# Nanobody substitutions against a VOC domain-containing protein

Target, a VOC domain-containing protein: MAFVRYLVFDVEKSVKFYTSLLGFELKKNFGRFAMITKDDLEIWVSGPETTGAMPMPNGDKPVPGGWNRIVVVVENINETVDRLKSEGVVFLNEVLSGVGGSQVLIEDPSGNPIEIFEWAKRS

Starting nanobody, numbered sequentially along the chain: DVQLVESGGGLVQPGGSLRLSCAASESIFSRGLAAWYRQGPGEQRELVAVILADGSTYYADSVKGRFTISRDNAKNMVYLLMSNLRPEDTAVYYCNRARREPWGQGTQVTVSS

A model of the two together, with the target as the first chain:
Amino acid sequence: MAFVRYLVFDVEKSVKFYTSLLGFELKKNFGRFAMITKDDLEIWVSGPETTGAMPMPNGDKPVPGGWNRIVVVVENINETVDRLKSEGVVFLNEVLSGVGGSQVLIEDPSGNPIEIFEWAKRS
Amino acid sequence: DVQLVESGGGLVQPGGSLRLSCAASESIFSRGLAAWYRQGPGEQRELVAVILADGSTYYADSVKGRFTISRDNAKNMVYLLMSNLRPEDTAVYYCNRARREPWGQGTQVTVSS
Repeated sequence: MAFVRYLVFDVEKSVKFYTSLLGFELKKNFGRFAMITKDDLEIWVSGPETTGAMPMPNGDKPVPGGWNRIVVVVENINETVDRLKSEGVVFLNEVLSGVGGSQVLIEDPSGNPIEIFEWAKRS
Repeated sequence: DVQLVESGGGLVQPGGSLRLSCAASESIFSRGLAAWYRQGPGEQRELVAVILADGSTYYADSVKGRFTISRDNAKNMVYLLMSNLRPEDTAVYYCNRARREPWGQGTQVTVSS
């Protein structure tokens, strides 16, 4: 079994963002760490004082950000974009369409990218 | 393209203060987080301070109680007020939304007697 760990600056704010705006459910909240789920995906939301955020031996401290991301599939990307913009969500680009579908990148409250995706119609 | 311009650095005595500024060419800070990073000689870039969209702040342990991050969303500016500066604060300071390109040229802070 595999899970995704997302580093965040504030666990409570992150849980609220994912559960209120992206359809996640809170599985368990330990304060500095929480587990949230959507369908078969479980995300480990890890705050700055968790083991997952401890400095590397070379002194690098893991921080939120980077380009690796989850993909949240939606039925209508344009309606989702309109809703998220009305909620003040940060967008990194405009909707891009390709052979497999349409995508756009947003940021969570800690600057982690999230991909919103709509599958292309089947012929 | 987004451009980030850091300013306000300089040479300062231990115990002194400086106020750094970051201007962005676009409204990239207005609804999201902003952050300051620093890179000392031969070191990797480290996170110094973060301000979230709702105004909440987070600081590296090495600067807590001495540095204050703030922003002015109307001017698309981010600030770092540095107080009680120490020689180990010597670094090039950068602003960014996240640890991603593009980076500005940074602003040099040197703390030396």

Every structure and binding outcome here comes from computational prediction, and none is measured.

## D54->T and R99->H

In this model, D54->T in CDR2 with R99->H in CDR3 appears to leave the binder much worse at binding the target. In the baseline, which is the starting design, D54 forms a salt bridge with the target's K13, while R99 only grazes the target's V63. Threonine cannot supply that negative charge, and the candidate has no reliable placement. With both positions changed, their effects can't be separated.

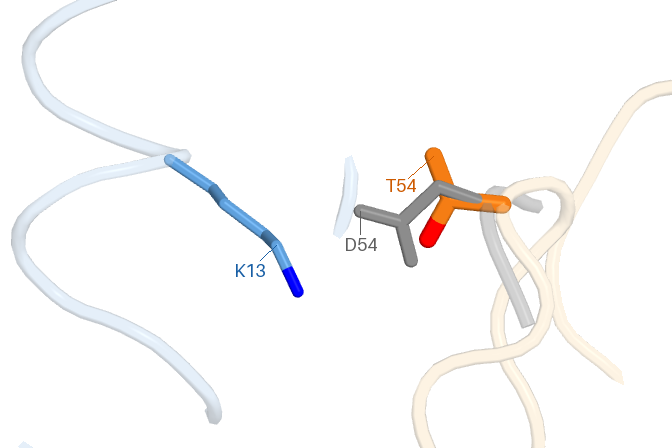
D54->T beside the target's K13, laid onto the earlier design's pose, with the old side chain gray, the new one orange and target residues blue. These views use one predicted model apiece and draw its polar contacts as dashes; the description keeps to bonds found in a majority of the models.

## A98->S

The thing to know about A98->S in CDR3 is that it strengthens the predicted interaction. Alanine only brushes the target's G111, and serine makes no lasting contact, so the contacts don't explain the gain. This candidate becomes the baseline.

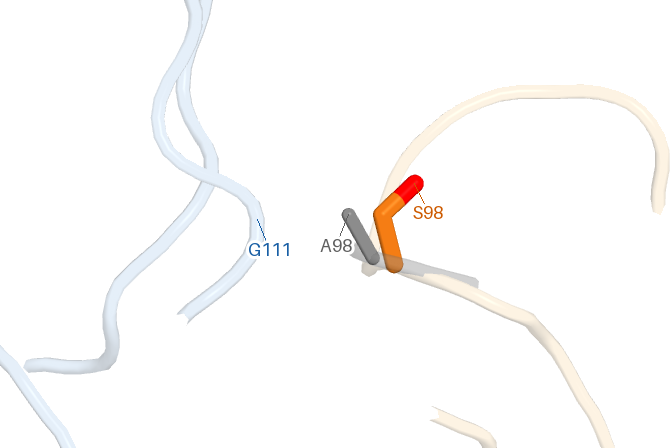
A98->S near the target's G111.

## D54->F and S56->G

Next come D54->F and S56->G, both in CDR2. Predicted binding is greatly diminished. Both original residues engage the target's K13, D54 through a salt bridge and S56 through a hydrogen bond. Neither phenylalanine nor glycine has a polar side chain to offer the lysine, which plausibly explains why no dependable binding mode emerges.

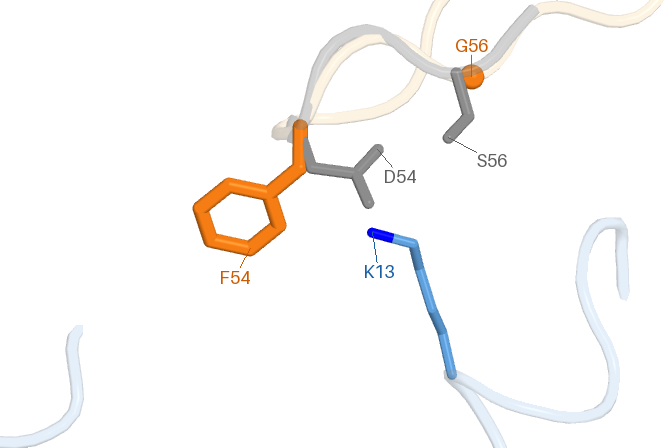
D54->F and S56->G with the target's K13.

## V50->L and R99->F

Carrying V50->L in CDR2 and R99->F in CDR3, the binder forms a far weaker predicted interaction than the baseline does. V50 normally rests against the target's F9, and R99 now lies against the target's V63. Both replacements are hydrophobic, as those partners are, yet the model cannot place the candidate with confidence. Shape could be the problem at either site.

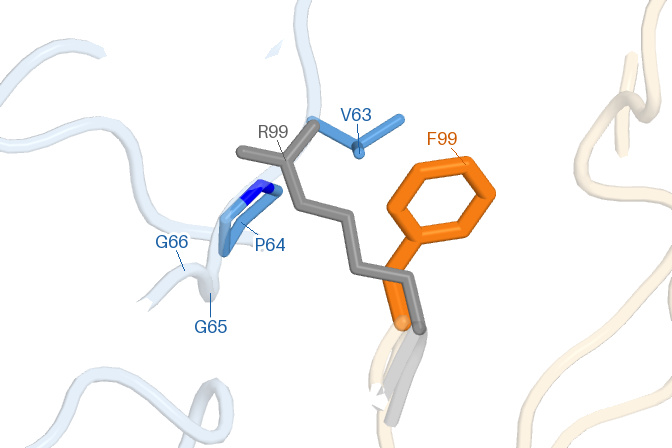
R99->F beside the target's V63, P64, G65 and G66.

## R99->H

On its own, R99->H appears to make the binder worse in this model. Histidine keeps the contact with the target's V63, so the loss may reflect its shorter reach or lack of a steady positive charge. The drop is milder than with the earlier D54->T pairing, which suggests D54->T does harm there, although the baselines differ.

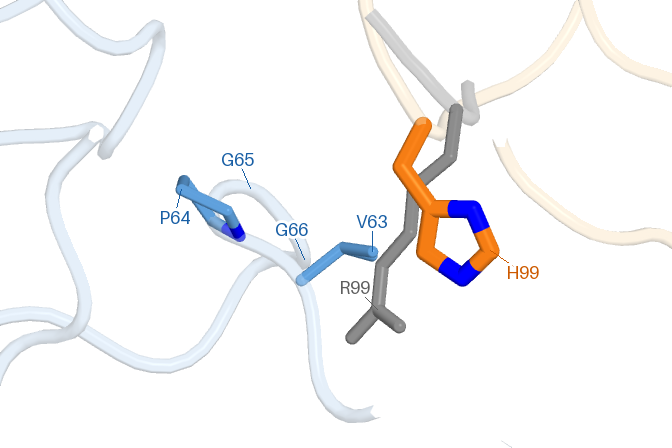
R99->H next to the target's loop from V63 to G66.

## R100->F

What matters about R100->F in CDR3 is that it sharply weakens the predicted interaction. On the target, the arginine forms a salt bridge with E107, hydrogen-bonds to the backbone of G65 and G111, and leans on W67. Phenylalanine could in principle sit against a tryptophan, but it can make none of the polar links, and the model finds no convincing complex.

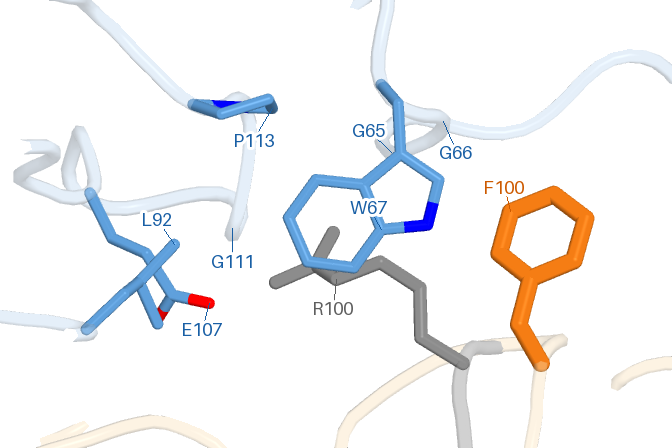
R100->F among target residues including G65, W67, E107 and G111.

## D54->I

Here D54->I is examined alone. It greatly reduces predicted binding. The aspartate's salt bridge to the target's K13 is impossible for isoleucine, and the binder's position becomes uncertain. Threonine, phenylalanine and isoleucine all lack the negative charge, and this single substitution is the cleanest evidence that it matters.

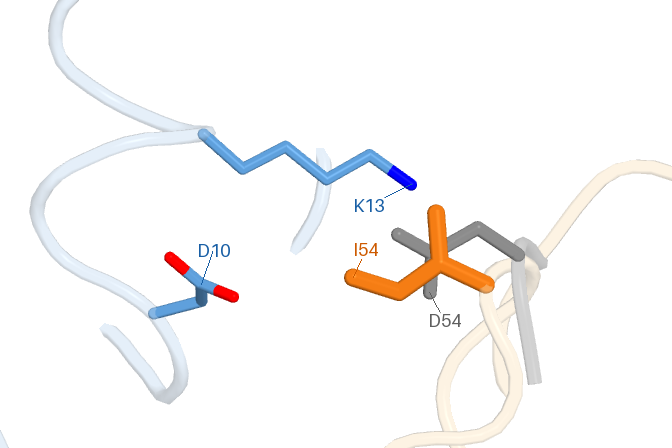
D54->I near the target's D10 and K13.

## R100->N

With R100->N, the modelled interaction is much weaker than the baseline's, and no trustworthy arrangement is found. Asparagine can donate hydrogen bonds, but it is short and neutral. Polarity alone seems insufficient where arginine reaches the target's E107 and its glycine backbone together.

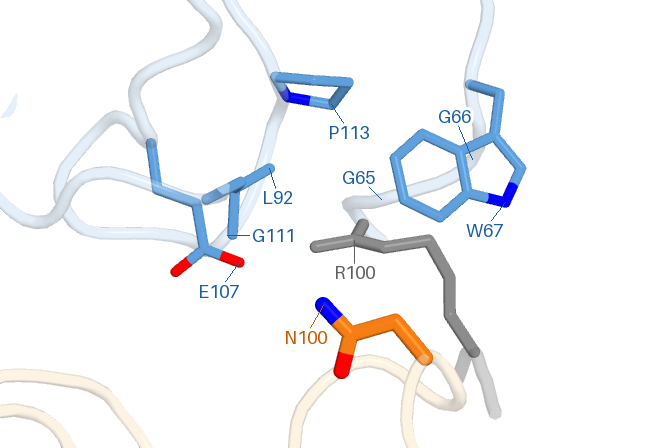
R100->N with the target's G65, W67, E107 and G111.

## R100->A

In this model, R100->A appears to leave the binder far poorer at binding. Alanine strips away the side chain that links to the target's E107, W67 and glycines, and the binder no longer docks reliably. Such a small residue is unlikely to clash, so losing arginine's interactions is probably enough to explain the result.

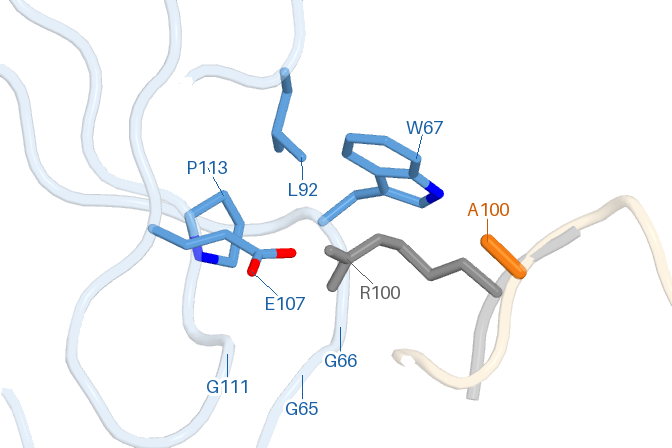
R100->A laid onto the earlier design's pose, near the target's G65, W67, E107 and G111.

## S56->D and R99->K

The point about S56->D with R99->K is that the pair strengthens the predicted interaction. In CDR2, serine's hydrogen bond to the target's K13 becomes a salt bridge, so both D54 and D56 now engage that lysine. D56 also sits near the like charge of the target's D10, a possible cost.

In CDR3, K99 keeps the contact with the target's V63 and adds one with G65, which the binder's R100 now also lies against. Either substitution could be responsible for the gain, and both join the baseline.

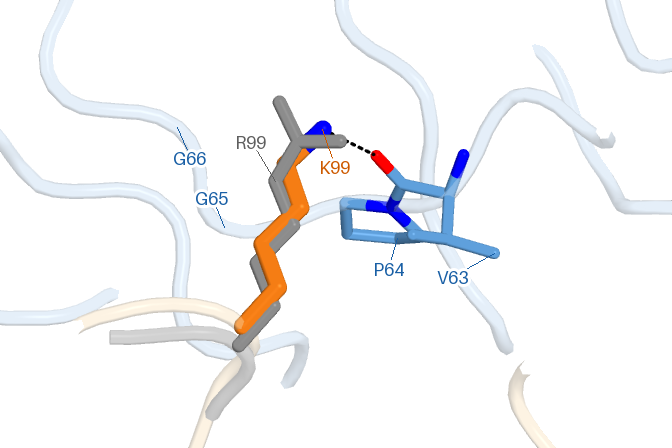
R99->K beside the target's V63, P64, G65 and G66.

## L33->Q

Now consider L33->Q in CDR1. Computed binding falls a long way. Leucine rests against the target's S110, whereas glutamine hydrogen-bonds to that residue's backbone. The binder's S98 gains hydrogen bonds to the target's G66 and E107 and contact with G111, but R100 loses both its hydrogen bond and its packing with the target's G65.

The new polar contacts apparently don't compensate for giving up the leucine and disturbing R100. Gaining hydrogen bonds does not guarantee a better design.

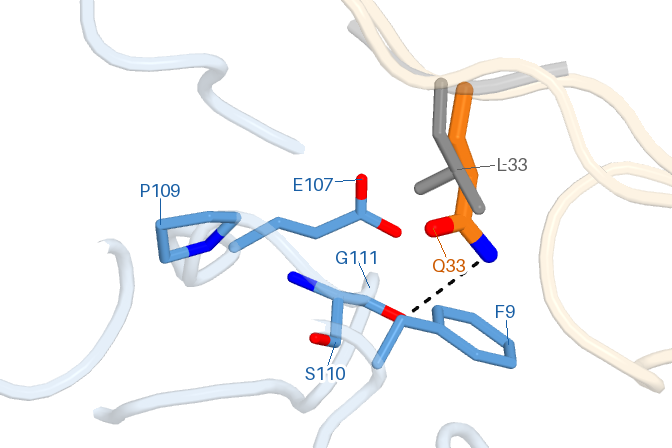
L33->Q among the target's F9, E107, P109, S110 and G111.

## L52->I

Carrying L52->I in CDR2, the binder is predicted to interact far more weakly than the baseline. Leucine sits against the target's F9, while isoleucine makes only glancing contact with F9, K13 and P109. The binder's L33 picks up contact with F9, but R100 again loses its hold on the target's G65. The two side chains are the same size, so branching next to the backbone may be what spoils the fit.

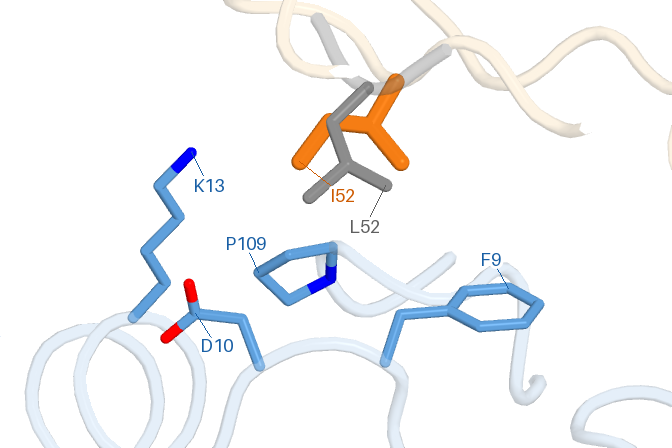
L52->I with the target's F9, D10, K13 and P109.

## R100->I

R100->I appears to leave the binder much worse in this model, with no well-defined complex. Isoleucine offers neither a charge for the target's E107 nor side-chain hydrogen bonds for G65 and G111. Aromatic, polar, small and now aliphatic replacements all give the same picture, pointing to a need for a long, positive side chain.

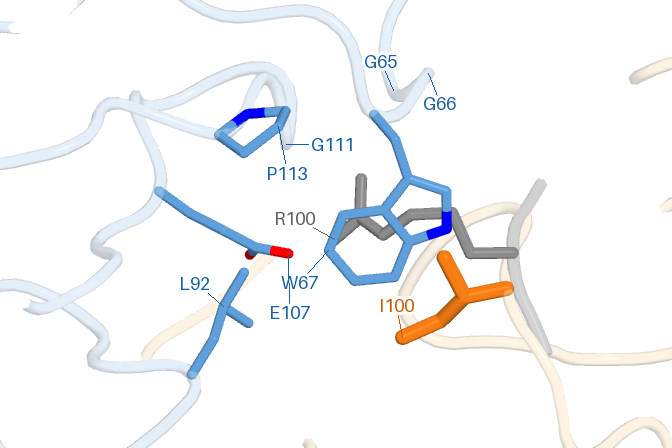
R100->I laid onto the earlier design's pose, near the target's G65, W67, E107 and G111.

## V50->H

The thing to know about V50->H is that it severely weakens the modelled interaction. A compact valine against the target's F9 gives way to a larger, more polar ring, and the binder's placement becomes unreliable. Together with the earlier candidate containing V50->L, this hints at limited room beside F9.

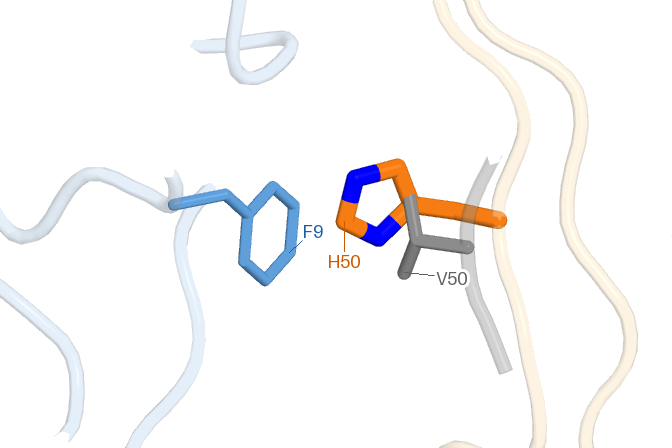
V50->H beside the target's F9.

## V50->P

Here the substitution is V50->P. Predicted binding is essentially unaffected. Proline keeps the contact with the target's F9, consistent with a site that accepts compact, nonpolar residues. Around it, the binder's L33 shifts from the target's S110 to F9, L52 loses its contact with F9, and D56 settles against the target's K13. The rearrangement brings no clear gain, so the baseline keeps valine.

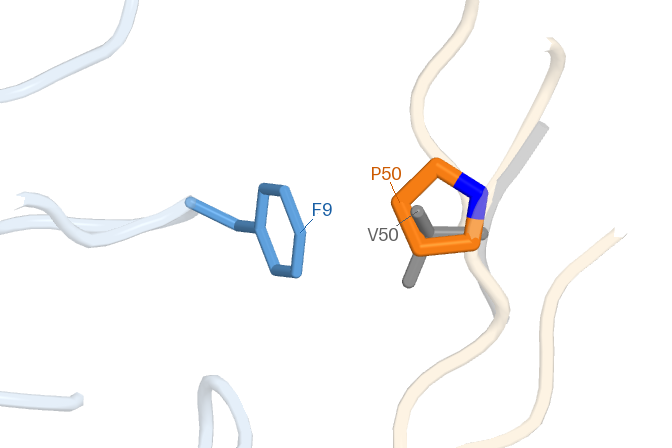
V50->P beside the target's F9.

## Y58->E

With Y58->E in CDR2, the binder's computed interaction is far weaker than the baseline's. Tyrosine does double duty, laying its ring against the target's F9 and hydrogen-bonding to D10. Glutamate only skims the target's F9 and P48, and a new contact between the binder's L33 and F9 doesn't rescue it. Losing the ring and placing a negative charge near the target's D10 probably both hurt.

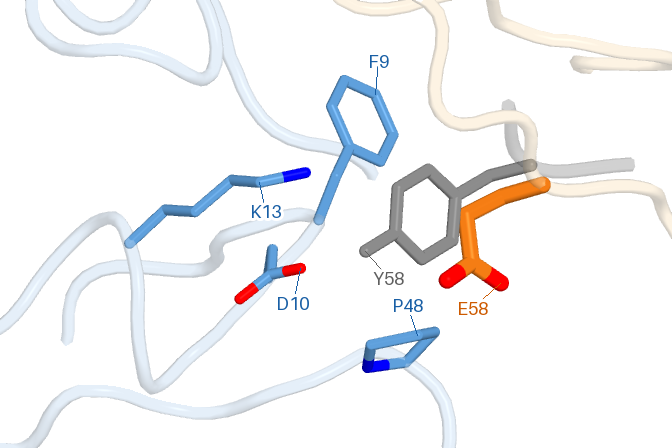
Y58->E with the target's F9, D10, K13 and P48.

## E101->G

In this model, E101->G in CDR3 appears to make the binder better at binding the target. Neither residue has a persistent target contact, so any explanation is speculative. Glycine might let the loop seat the neighboring R100 more easily, or removing a negative charge might help. The substitution joins the baseline.

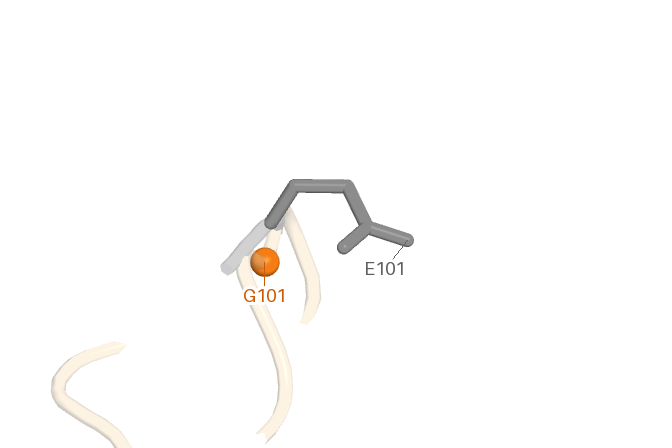
E101->G, with no target residue close enough to be drawn.

## L52->A

What stands out about L52->A is that it weakens the predicted interaction. Alanine gives up leucine's contact with the target's F9, although the binder's L33 now meets that ring. The loss is smaller than with isoleucine, albeit against a different baseline. That suggests a poorly shaped side chain here can cost more than a short one.

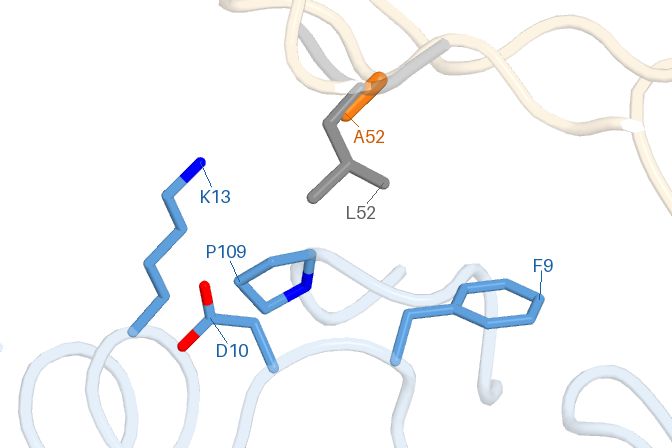
L52->A near the target's F9, D10, K13 and P109.

## L52->I and R100->K

Here L52->I is combined with R100->K. Predicted binding is greatly diminished. I52 again only brushes the target's F9, K13 and P109. K100 retains the salt bridge to the target's E107, the hydrogen bond to G111 and contact with G66 and W67, but loses G65. The binder's K99 also loses its links to the target's V63 and G65.

Unlike the neutral replacements at position 100, lysine still allows a defined complex, which supports a role for the charge. Its own cost is unknown, since L52->I alone already causes a large drop and loosens the contact with G65.

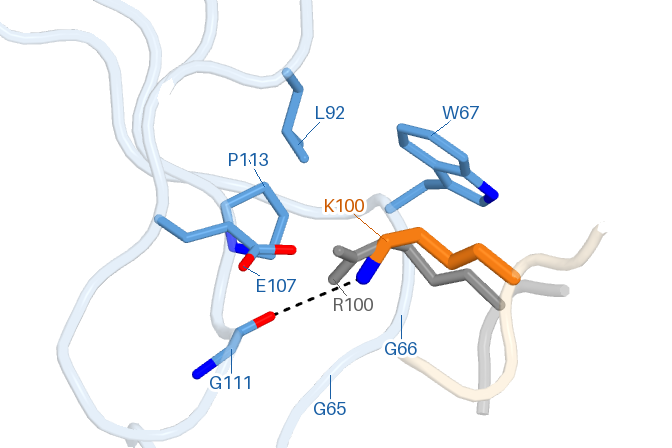
R100->K among the target's G65, G66, W67, E107 and G111.

## The best design and what this target wants

The best design carries S56->D, A98->S, R99->K and E101->G. It is predicted to bind far better than the starting nanobody, and its interface is modelled with confidence.

Final sequence: DVQLVESGGGLVQPGGSLRLSCAASESIFSRGLAAWYRQGPGEQRELVAVILADGDTYYADSVKGRFTISRDNAKNMVYLLMSNLRPEDTAVYYCNRSKRGPWGQGTQVTVSS

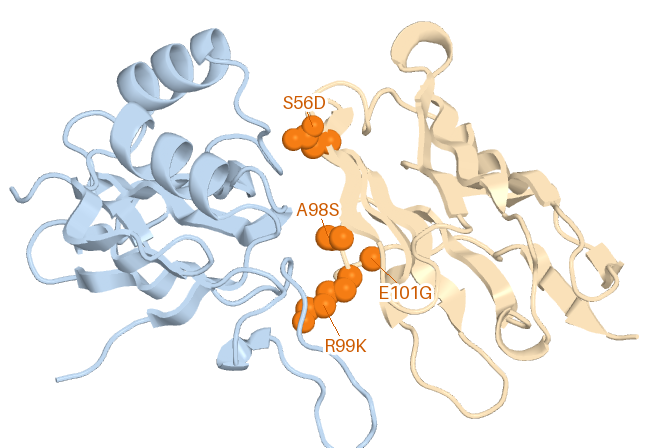
The whole final complex, with the target pale blue, the binder pale orange and side chains that differ from the start as orange spheres.

The predictions favor a long, positive side chain at binder position 100. Arginine pairs with the target's E107, hydrogen-bonds to the backbone of G65 and G111, and lies against W67. The binder's R97 also pairs with E107, though it is never varied. Lysine at binder position 99 follows the target's V63 and G65, while histidine there fares worse than arginine.

Around the target's F9, the predictions favor closely fitted hydrophobic residues on the binder: valine or proline at 50, leucine at 52, and tyrosine at 58, which also hydrogen-bonds to the target's D10. The untested framework residue L47 completes this patch, and L33 is preferred over glutamine beside the target's S110.

Opposite the target's K13, they favor negative charge, above all the binder's D54. D56 fits that pattern, but its benefit can't be separated from that of K99. The binder's S98 and G101 are also favored, for reasons the contacts don't reveal.

The substitutions to avoid, on these predictions, are neutral residues at binder positions 54 or 100, larger side chains at 50, isoleucine or alanine at 52, glutamate at 58 and glutamine at 33.